Side-chain changes in a nanobody against a small CPxCG-related zinc finger protein

The target is a small CPxCG-related zinc finger protein: MTCSACGSATISFAVPAKHRSDAPSGAAIASFCPHCLTLESAPTEDEVTTDKPDFTRVSDRFPTQPERAIPLALAIGLCSSLATNRAAIESLLEAVERAGADPLLVFDRLSADPSIEPAIDLERRRHQLEQLRD

The starting binder is a nanobody, numbered sequentially along its chain: QVQLQESGGGLVQAGGSLRLSCTTSGFIDKYAIDSWFRQAPGEEREFVGAIFWPRGNTLYADSVKGRFTISRDNAKNTFYLQMNSLKTEDTAVYYCARAYQNENSDLERVWGQGTQVTVSS

In silico complex, binder last:
């Protein structure tokens, strides 16, 4: 599947049931762009049974364990609409933290990575999320 | 809302060149992705290339790399697709598109109307 914003090959992954309500349109399959960091729903029958998502395609600083990577990818993608998705983003960041990663540190590293072209101002989003969690 | 208008399509012989233009209007924050897609009859829309704001980096589909070049003219609010060494398989309706943060900081995508490019043998 290719990114509808920038055409890069995306990372498709099954959304775990506990995070399903946070997926775009509640979809069982999500598609995350490793280049511009956008998130889209994917067709439910395409990739459920076979694929192991490879989040190393985003950055060598992106978590590789699914328990960290999937909620983080969902949180980053939902940052495209912070006001609408605030509660979902906060819950996903907590899940990343409980799984043993520092999600805002990853935001910082992605913002500084010249190989990534975020569709949104990720540095500003990171700052906004830090303020809301005070 | 941002509006996009393509121009420059037409009929061209294989091996020839053509330049498409996409004129943009409306609000743009700091970040945007300006892109070209194409669609041949009975096929899905296919990515051609993109330019990323603010850094100006570009990305191309493998099928057009080395033949097509995206550029921009900030003063005219226009970005371009220079198509060289055209092949008959490049025949399609070409669309420009923009992904950008709107006034509410939400990511929005808009498309142009499309312009026909026909490459004859």
């Amino acid at each position: 599947m290719t990114c509808s914003a920038c055409g890069s090959a995306t990372i498709s992954f099954a959304v775990p049931a506990k995070h399903r309500s946070d997926a775009p349109s509640g979809a069982a399959i999500a598609s995350f762009c490793p280049h511009c960091l956008t998130l889209e729903s994917a067709p439910t029958e395409d990739e459920v049974t076979t694929d192991k998502p490879d989040f190393t395609r985003v950055s060598d600083r992106f978590p590789t364990q699914p328990e960290r990577a999937i909620p983080l990818a969902l949180a980053i993608g939902l940052c495209s609409s912070l006001a609408t998705n605030r509660a979902a983003i906060e819950s996903l960041l907590e899940a990343v933290e409980r799984a043993g990663a520092d999600p805002l540190l990853v935001f910082d590293r992605l913002s500084a990575d010249p190989s990534i072209e975020p569709a949104i101002d990720l540095e500003r989003r990171r700052h906004q999320l830090e303020q809301l969690r005070d | 809302q941002v509006q996009l208008q393509e121009s420059g399509g037409g009929l061209v012989q294989a091996g020839g060149s053509l330049r498409l233009s996409c004129t943009t209007s409306g609000f743009i924050d700091k970040y945007a992705i300006d892109s070209w897609f194409r669609q041949a009859p009975g096929e899905e829309r296919e990515f051609v290339g993109a330019i990323f704001w603010p850094r100006g980096n570009t990305l191309y589909a493998d099928s057009v790399k080395g033949r097509f070049t995206i550029s921009r003219d900030n003063a005219k609010n226009t970005f371009y697709l220079q198509m060289n060494s055209l092949k008959t398989e490049d025949t399609a309706v070409y669309y420009c598109a923009r992904a950008y943060q709107n006034e509410n900081s939400d990511l929005e995508r808009v498309w142009g109307q499309g312009t026909q490019v026909t490459v004859s043998s």

All structures and outcomes described here are computed predictions, and none has been checked by experiment.

1. What does N57R, in the binder's CDR2, do to the interaction with the target? Prediction: It loosens it greatly. N57 lies against target E117 and hydrogen bonds to it, whereas the arginine design cannot be placed reliably on the target. Despite its complementary charge, arginine may be too long for this spot.

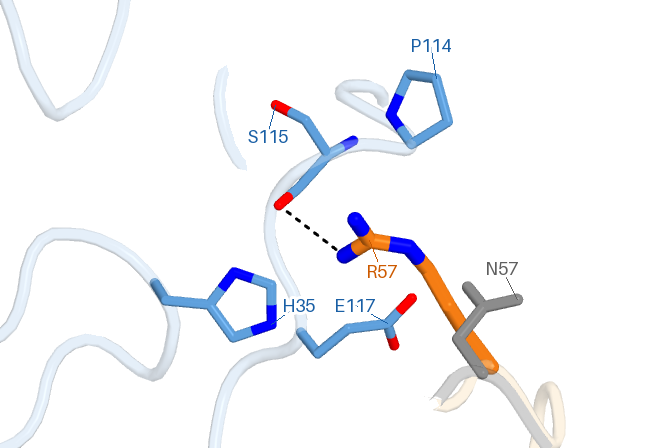
N57R near target P114 and E117, with the old side chain gray, the new one orange and target residues blue. Dashes in these pictures mark polar contacts in a single prediction; some don't hold up in repeat predictions, and the text doesn't count them.

2. Does R109V, in CDR3, improve binding? Prediction: No, binding is neither better nor worse. R109 hydrogen bonds to target S4 and forms a salt bridge with E40, while valine makes no lasting contact. Arginine's interactions therefore seem to bring little net benefit. The starting design stays in place.

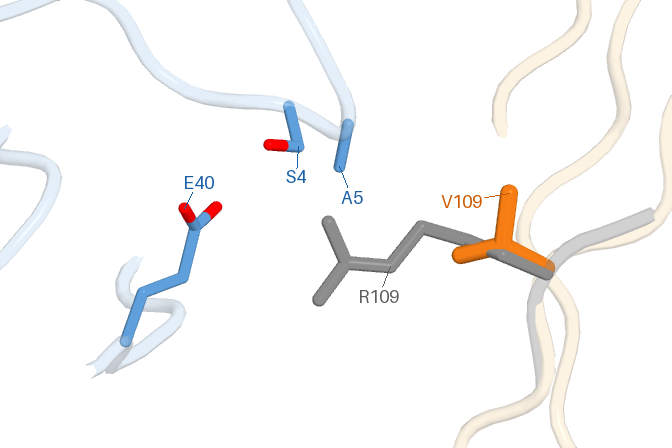
R109V beside target S4, A5 and E40.

3. Imagine a design that differs from the start only by Q101H, in CDR3. How does its affinity compare? Prediction: It is much lower. Glutamine rests on target I120 and hydrogen bonds to the backbone of D121. With histidine, no convincing complex emerges, perhaps because a rigid ring fits poorly where a slender, flexible amide sits.

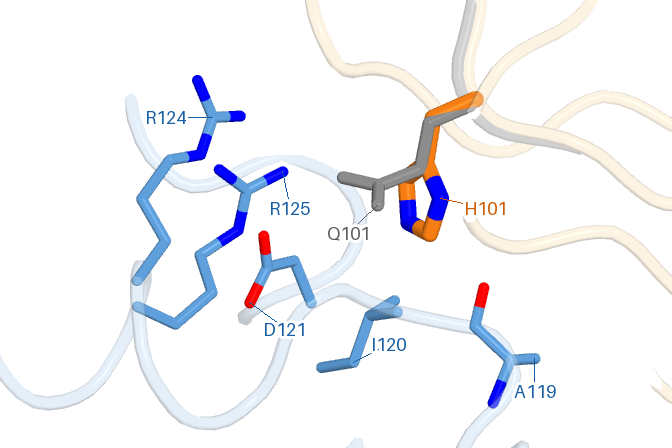
Q101H near target I120 and D121.

4. Is S35L, in CDR1, a gain or a loss for binding? Prediction: A large loss. Serine only grazes target A5, yet leucine leaves the binding arrangement uncertain. So slight a contact explains little, though the larger side chain may crowd the interface or its own neighbours in the binder.

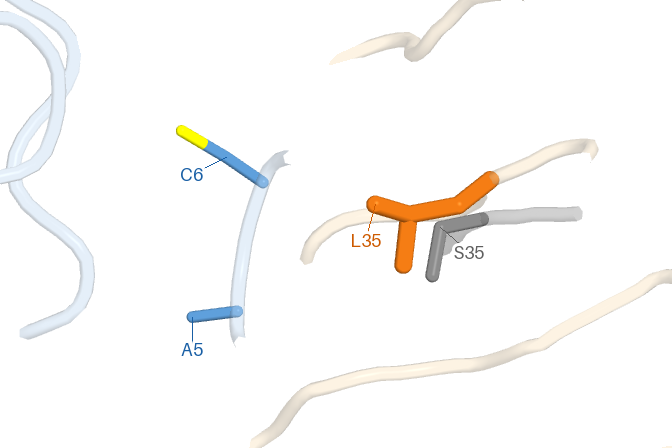
S35L beside target A5 and C6.

5. Does S105D, in CDR3, strengthen or weaken binding? Prediction: It strengthens it greatly. Serine hydrogen bonds through its backbone to target R125. Aspartate keeps that bond and adds salt bridges to R124 and R125, so a negative charge appears to suit this basic stretch of target helix. This becomes the best design so far.

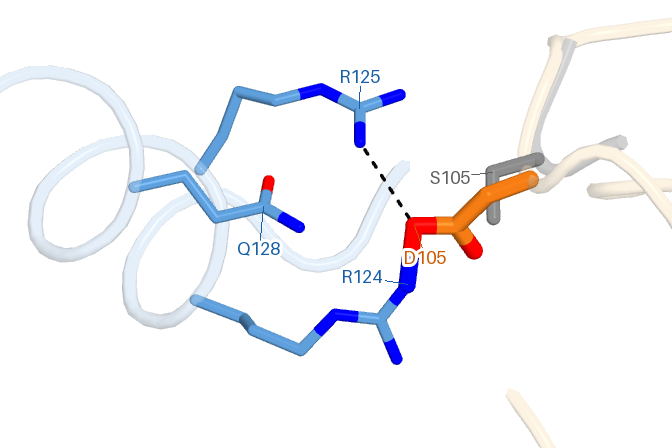
S105D with target R124, R125 and Q128.

6. Does R55S, in CDR2, let the binder engage the target more strongly? Prediction: Yes, more strongly. Arginine leans on target P114, hydrogen bonds to the backbones of P114 and I116, and pairs with E117. Serine simply hydrogen bonds to E117, and binder N57 stops packing against that glutamate. The contacts alone do not explain the gain, though a short side chain may cost less to hold still. R55S is carried forward with S105D.

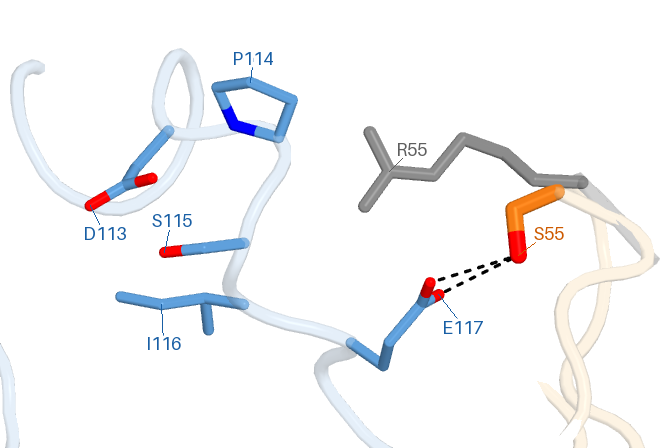
R55S along the target stretch from D113 to E117.

7. What does D105G do to the interaction? Prediction: Nothing notable; the interaction holds. Glycine gives up the salt bridges to target R124 and R125 but keeps the backbone hydrogen bond, and binder Y31 gains contact with target P118. Charge may therefore not be the whole reason for aspartate's advantage over serine. Perhaps both aspartate and glycine suit the shape of this loop. D105 stays.

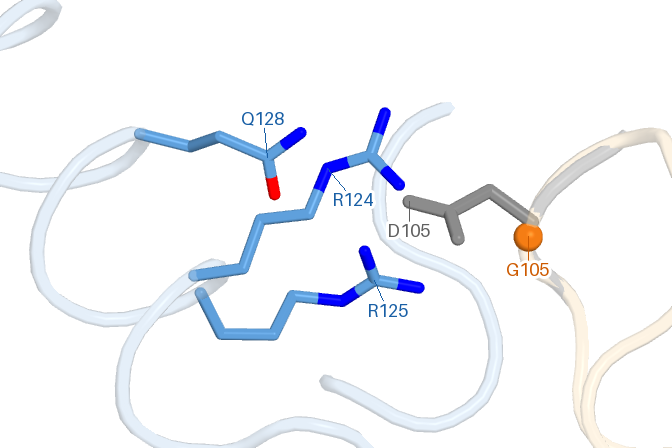
D105G with target R124, R125 and Q128.

8. Is F52I, in CDR2, an improvement in binding? Prediction: No, a regression. Phenylalanine spans target C6, H35 and E117, while isoleucine reaches only E117. Binder N57 regains its packing on E117, but binder I33 and R109 lose theirs on target A119 and A5, respectively. The broad ring seems better able to bridge these target loops.

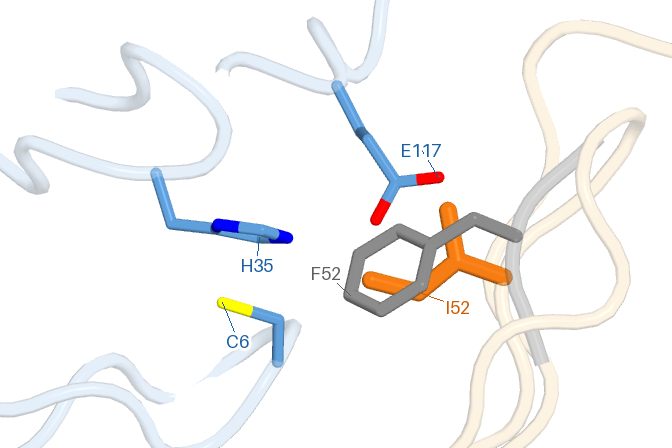
F52I among target C6, H35 and E117.

9. Suppose the best design so far receives only Y31D, in CDR1. How does its affinity compare? Prediction: It is far lower. Tyrosine lies against target I120 and D121, whereas aspartate merely brushes that loop, and binder D105 loses its salt bridge to target R125. Lost packing surface is a likely cause, possibly compounded by repulsion from D121.

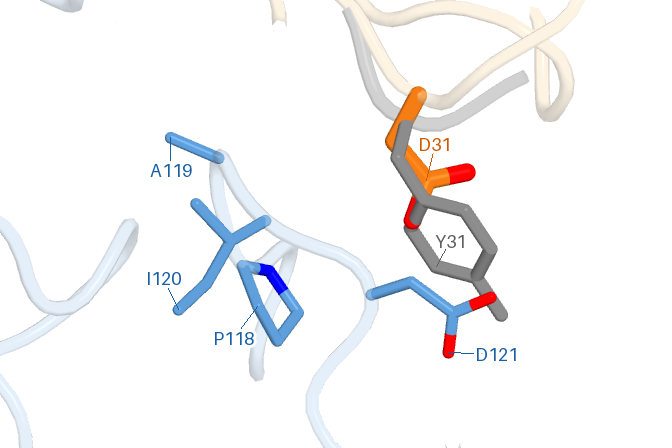
Y31D beside target P118, A119, I120 and D121.

10. Is R109Q a gain or a loss for binding? Prediction: A gain. In the best design so far, R109 hydrogen bonds to target S4 and rests against S4 and A5, without its earlier salt bridge. Glutamine bonds to the backbone of S4, and binder Y31 picks up target P118. A neutral amide may serve better here than a long charged chain, while offering a bond that valine's side chain cannot. R109Q is kept alongside R55S and S105D.

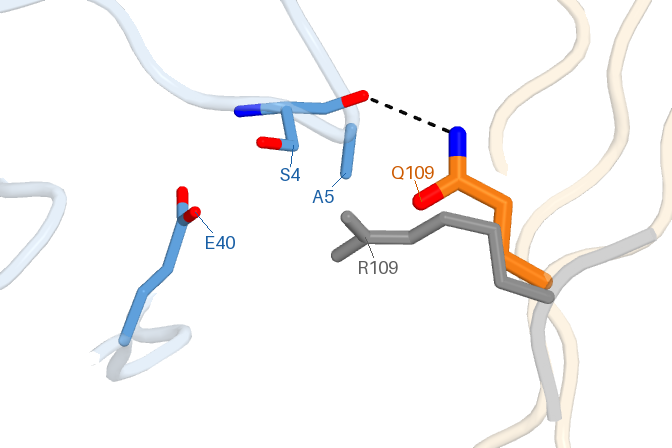
R109Q near target S4, A5 and E40.

11. Does I33E, in CDR1, strengthen or weaken binding? Prediction: It weakens it severely. Isoleucine nestles among target A5, C6, C36 and A119, and the glutamate design finds no dependable bound position. This largely nonpolar patch probably offers a carboxylate too little in return for the water it must shed.

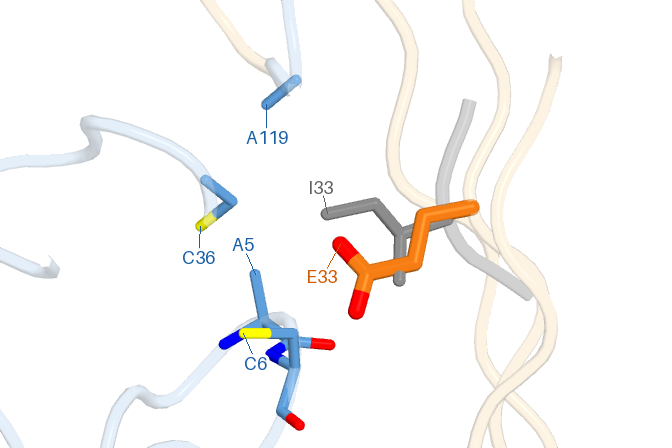
I33E laid onto the earlier design's pose, with target A5, C6, C36 and A119.

12. Does Q101Y let the binder engage the target more strongly? Prediction: No, much less strongly. Tyrosine preserves the contact with target I120 and the hydrogen bond to the D121 backbone, and even adds packing on D121. However, binder Y31 loses target P118 and I120, and binder L107 also loses I120. The ring appears to fit at its neighbours' expense, which agrees with the histidine result.

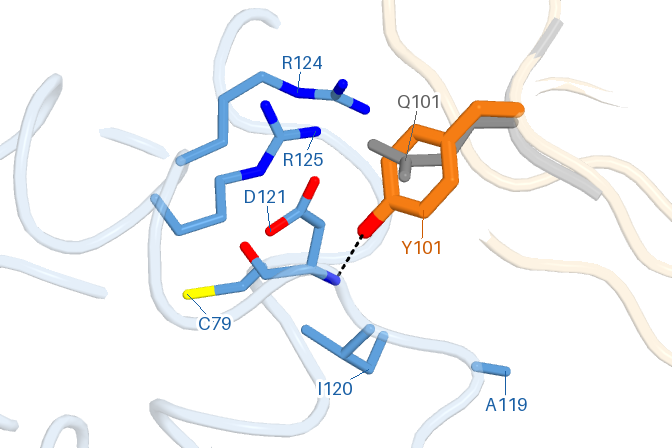
Q101Y near target A119, I120 and D121.

13. What does Y31V do to the interaction? Prediction: It loosens it. Tyrosine covers target P118, I120 and D121, while valine holds no persistent contact. Target A119 now meets binder A32 instead of I33, and binder D106 loses its hydrogen bond to target S81. Taken with Y31D, this suggests that the position needs reach and surface, and that hydrophobicity alone is insufficient.

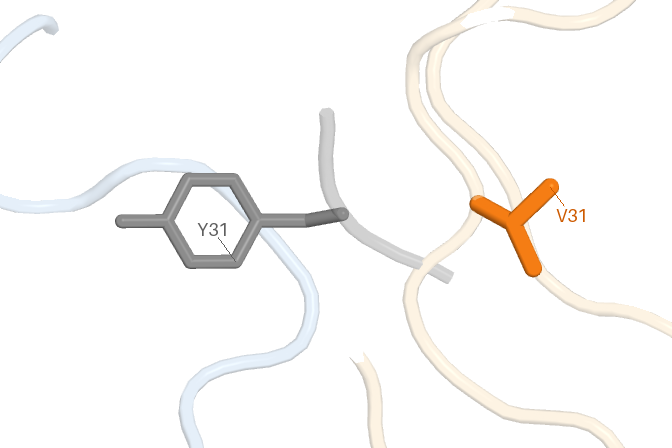
Y31V, with the earlier binder laid onto the new pose.

14. Does F52Y represent an improvement in binding? Prediction: No, a major regression. Tyrosine retains target H35 and E117 but loses C6, and binder N57 settles against E117. In CDR3, D106 takes over the salt bridge to target R125 from D105 and trades its hydrogen bond to target S81 for one to the L82 backbone. The added hydroxyl may be hard to accommodate, shifting how the whole binder sits.

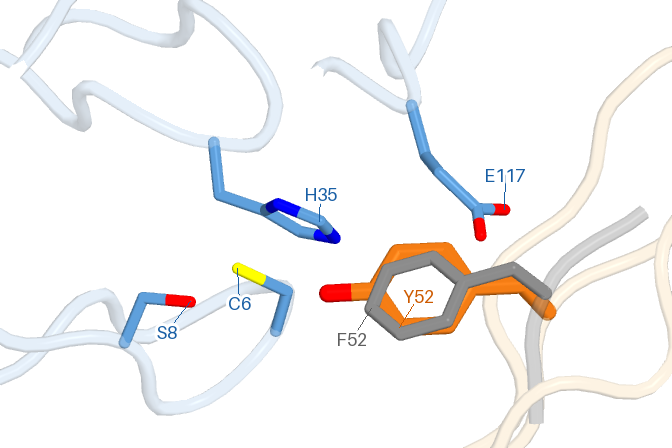
F52Y among target C6, S8, H35 and E117.

15. Picture the best design so far with only L107P, in CDR3, added. How does its affinity compare? Prediction: It is much lower. Leucine contacts target S80, A119 and I120 and shares a backbone-to-backbone hydrogen bond with S80. Proline keeps only the packing on S80. Binder Q101 also loses its bond to target D121, and binder D106 its packing on target S81. Proline's missing backbone NH and shorter reach plausibly both matter.

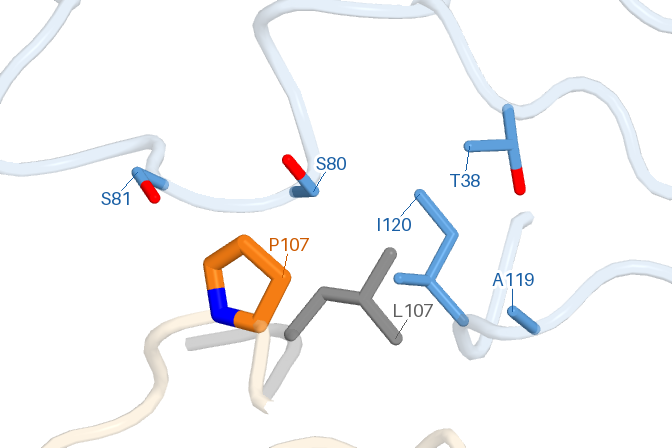
L107P near target S80, S81, A119 and I120.

16. Is L59N, in CDR2, a gain or a loss for binding? Prediction: Neither one. Leucine only skims target C6, S8 and H35, while asparagine hydrogen bonds to the backbone of C6. The new bond may simply replace one made with water, leaving little net benefit. L59 is retained.

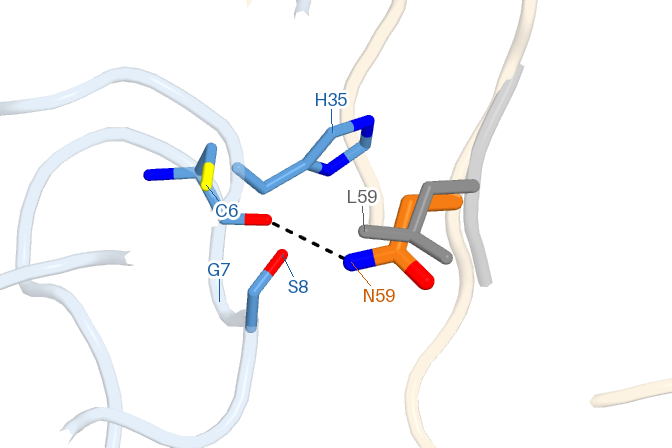
L59N beside target C6, G7, S8 and H35.

17. Does Q109W strengthen or weaken binding? Prediction: It weakens it sharply. Tryptophan exchanges glutamine's hydrogen bond to the target S4 backbone for packing against A5 and T38. Since valine is tolerated in the starting design without any such bond, the bulk of the indole is the likelier problem.

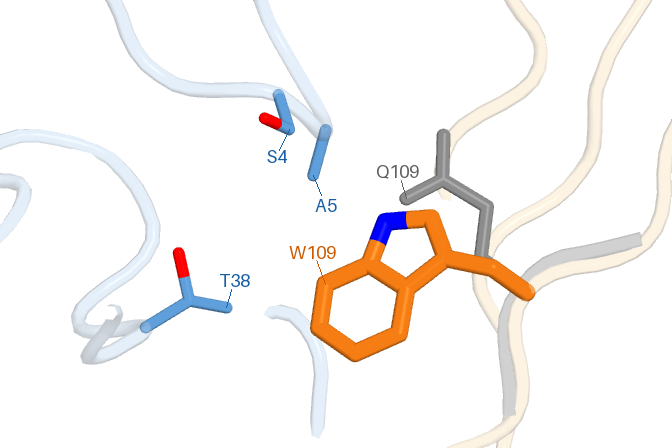
Q109W with target S4, A5 and T38.

18. Does D106E, in CDR3, let the binder engage the target more strongly? Prediction: No, about as strongly. Both acids sit against target S81 and hydrogen bond to it, so the extra methylene seems to fit without adding anything. The change is not carried forward.

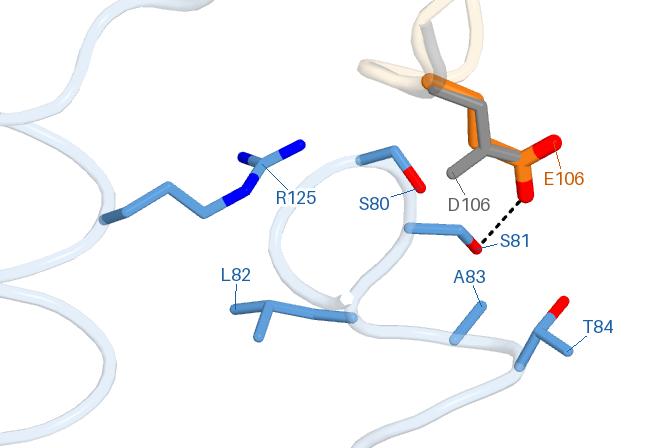
D106E near target S80, S81, L82 and R125.

The best design overall is design 10, which combines R55S, S105D and R109Q and is predicted to bind far better than the start: QVQLQESGGGLVQAGGSLRLSCTTSGFIDKYAIDSWFRQAPGEEREFVGAIFWPSGNTLYADSVKGRFTISRDNAKNTFYLQMNSLKTEDTAVYYCARAYQNENDDLEQVWGQGTQVTVSS

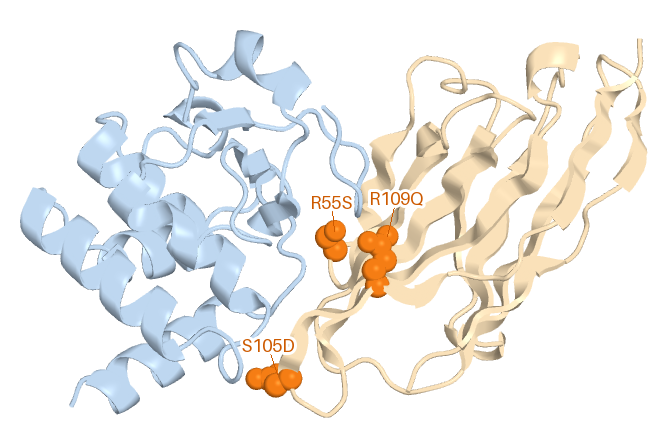
The final complex, with the target pale blue, the binder pale orange and the side chains that differ from the start as orange spheres.

What, then, does this target want from a binder? The predictions favor closely fitted nonpolar side chains against the target loops around C6, H35 and I120. On the binder, that means a broad aromatic at 31, isoleucine at 33, phenylalanine at 52 and leucine at 107, whose backbone also bonds to target S80. Framework F47 rests on target C6 and G7, and binder D29 pairs with target R124 in the final complex, though neither is varied.

Around this core, the predictions favor modestly sized polar groups: binder S55 and N57 at target E117, and glutamines at 101 and 109 bonding to the target backbone. Aspartate at 105 complements target R124 and R125, although glycine does about as well. Position 106 accepts either acid, and 59 takes leucine or asparagine.

The predictions disfavor extra bulk at 35 and 57, rings at 101 and 109, a buried acid at 33, short side chains at 31, proline at 107, and either losing the ring or adding a hydroxyl at 52.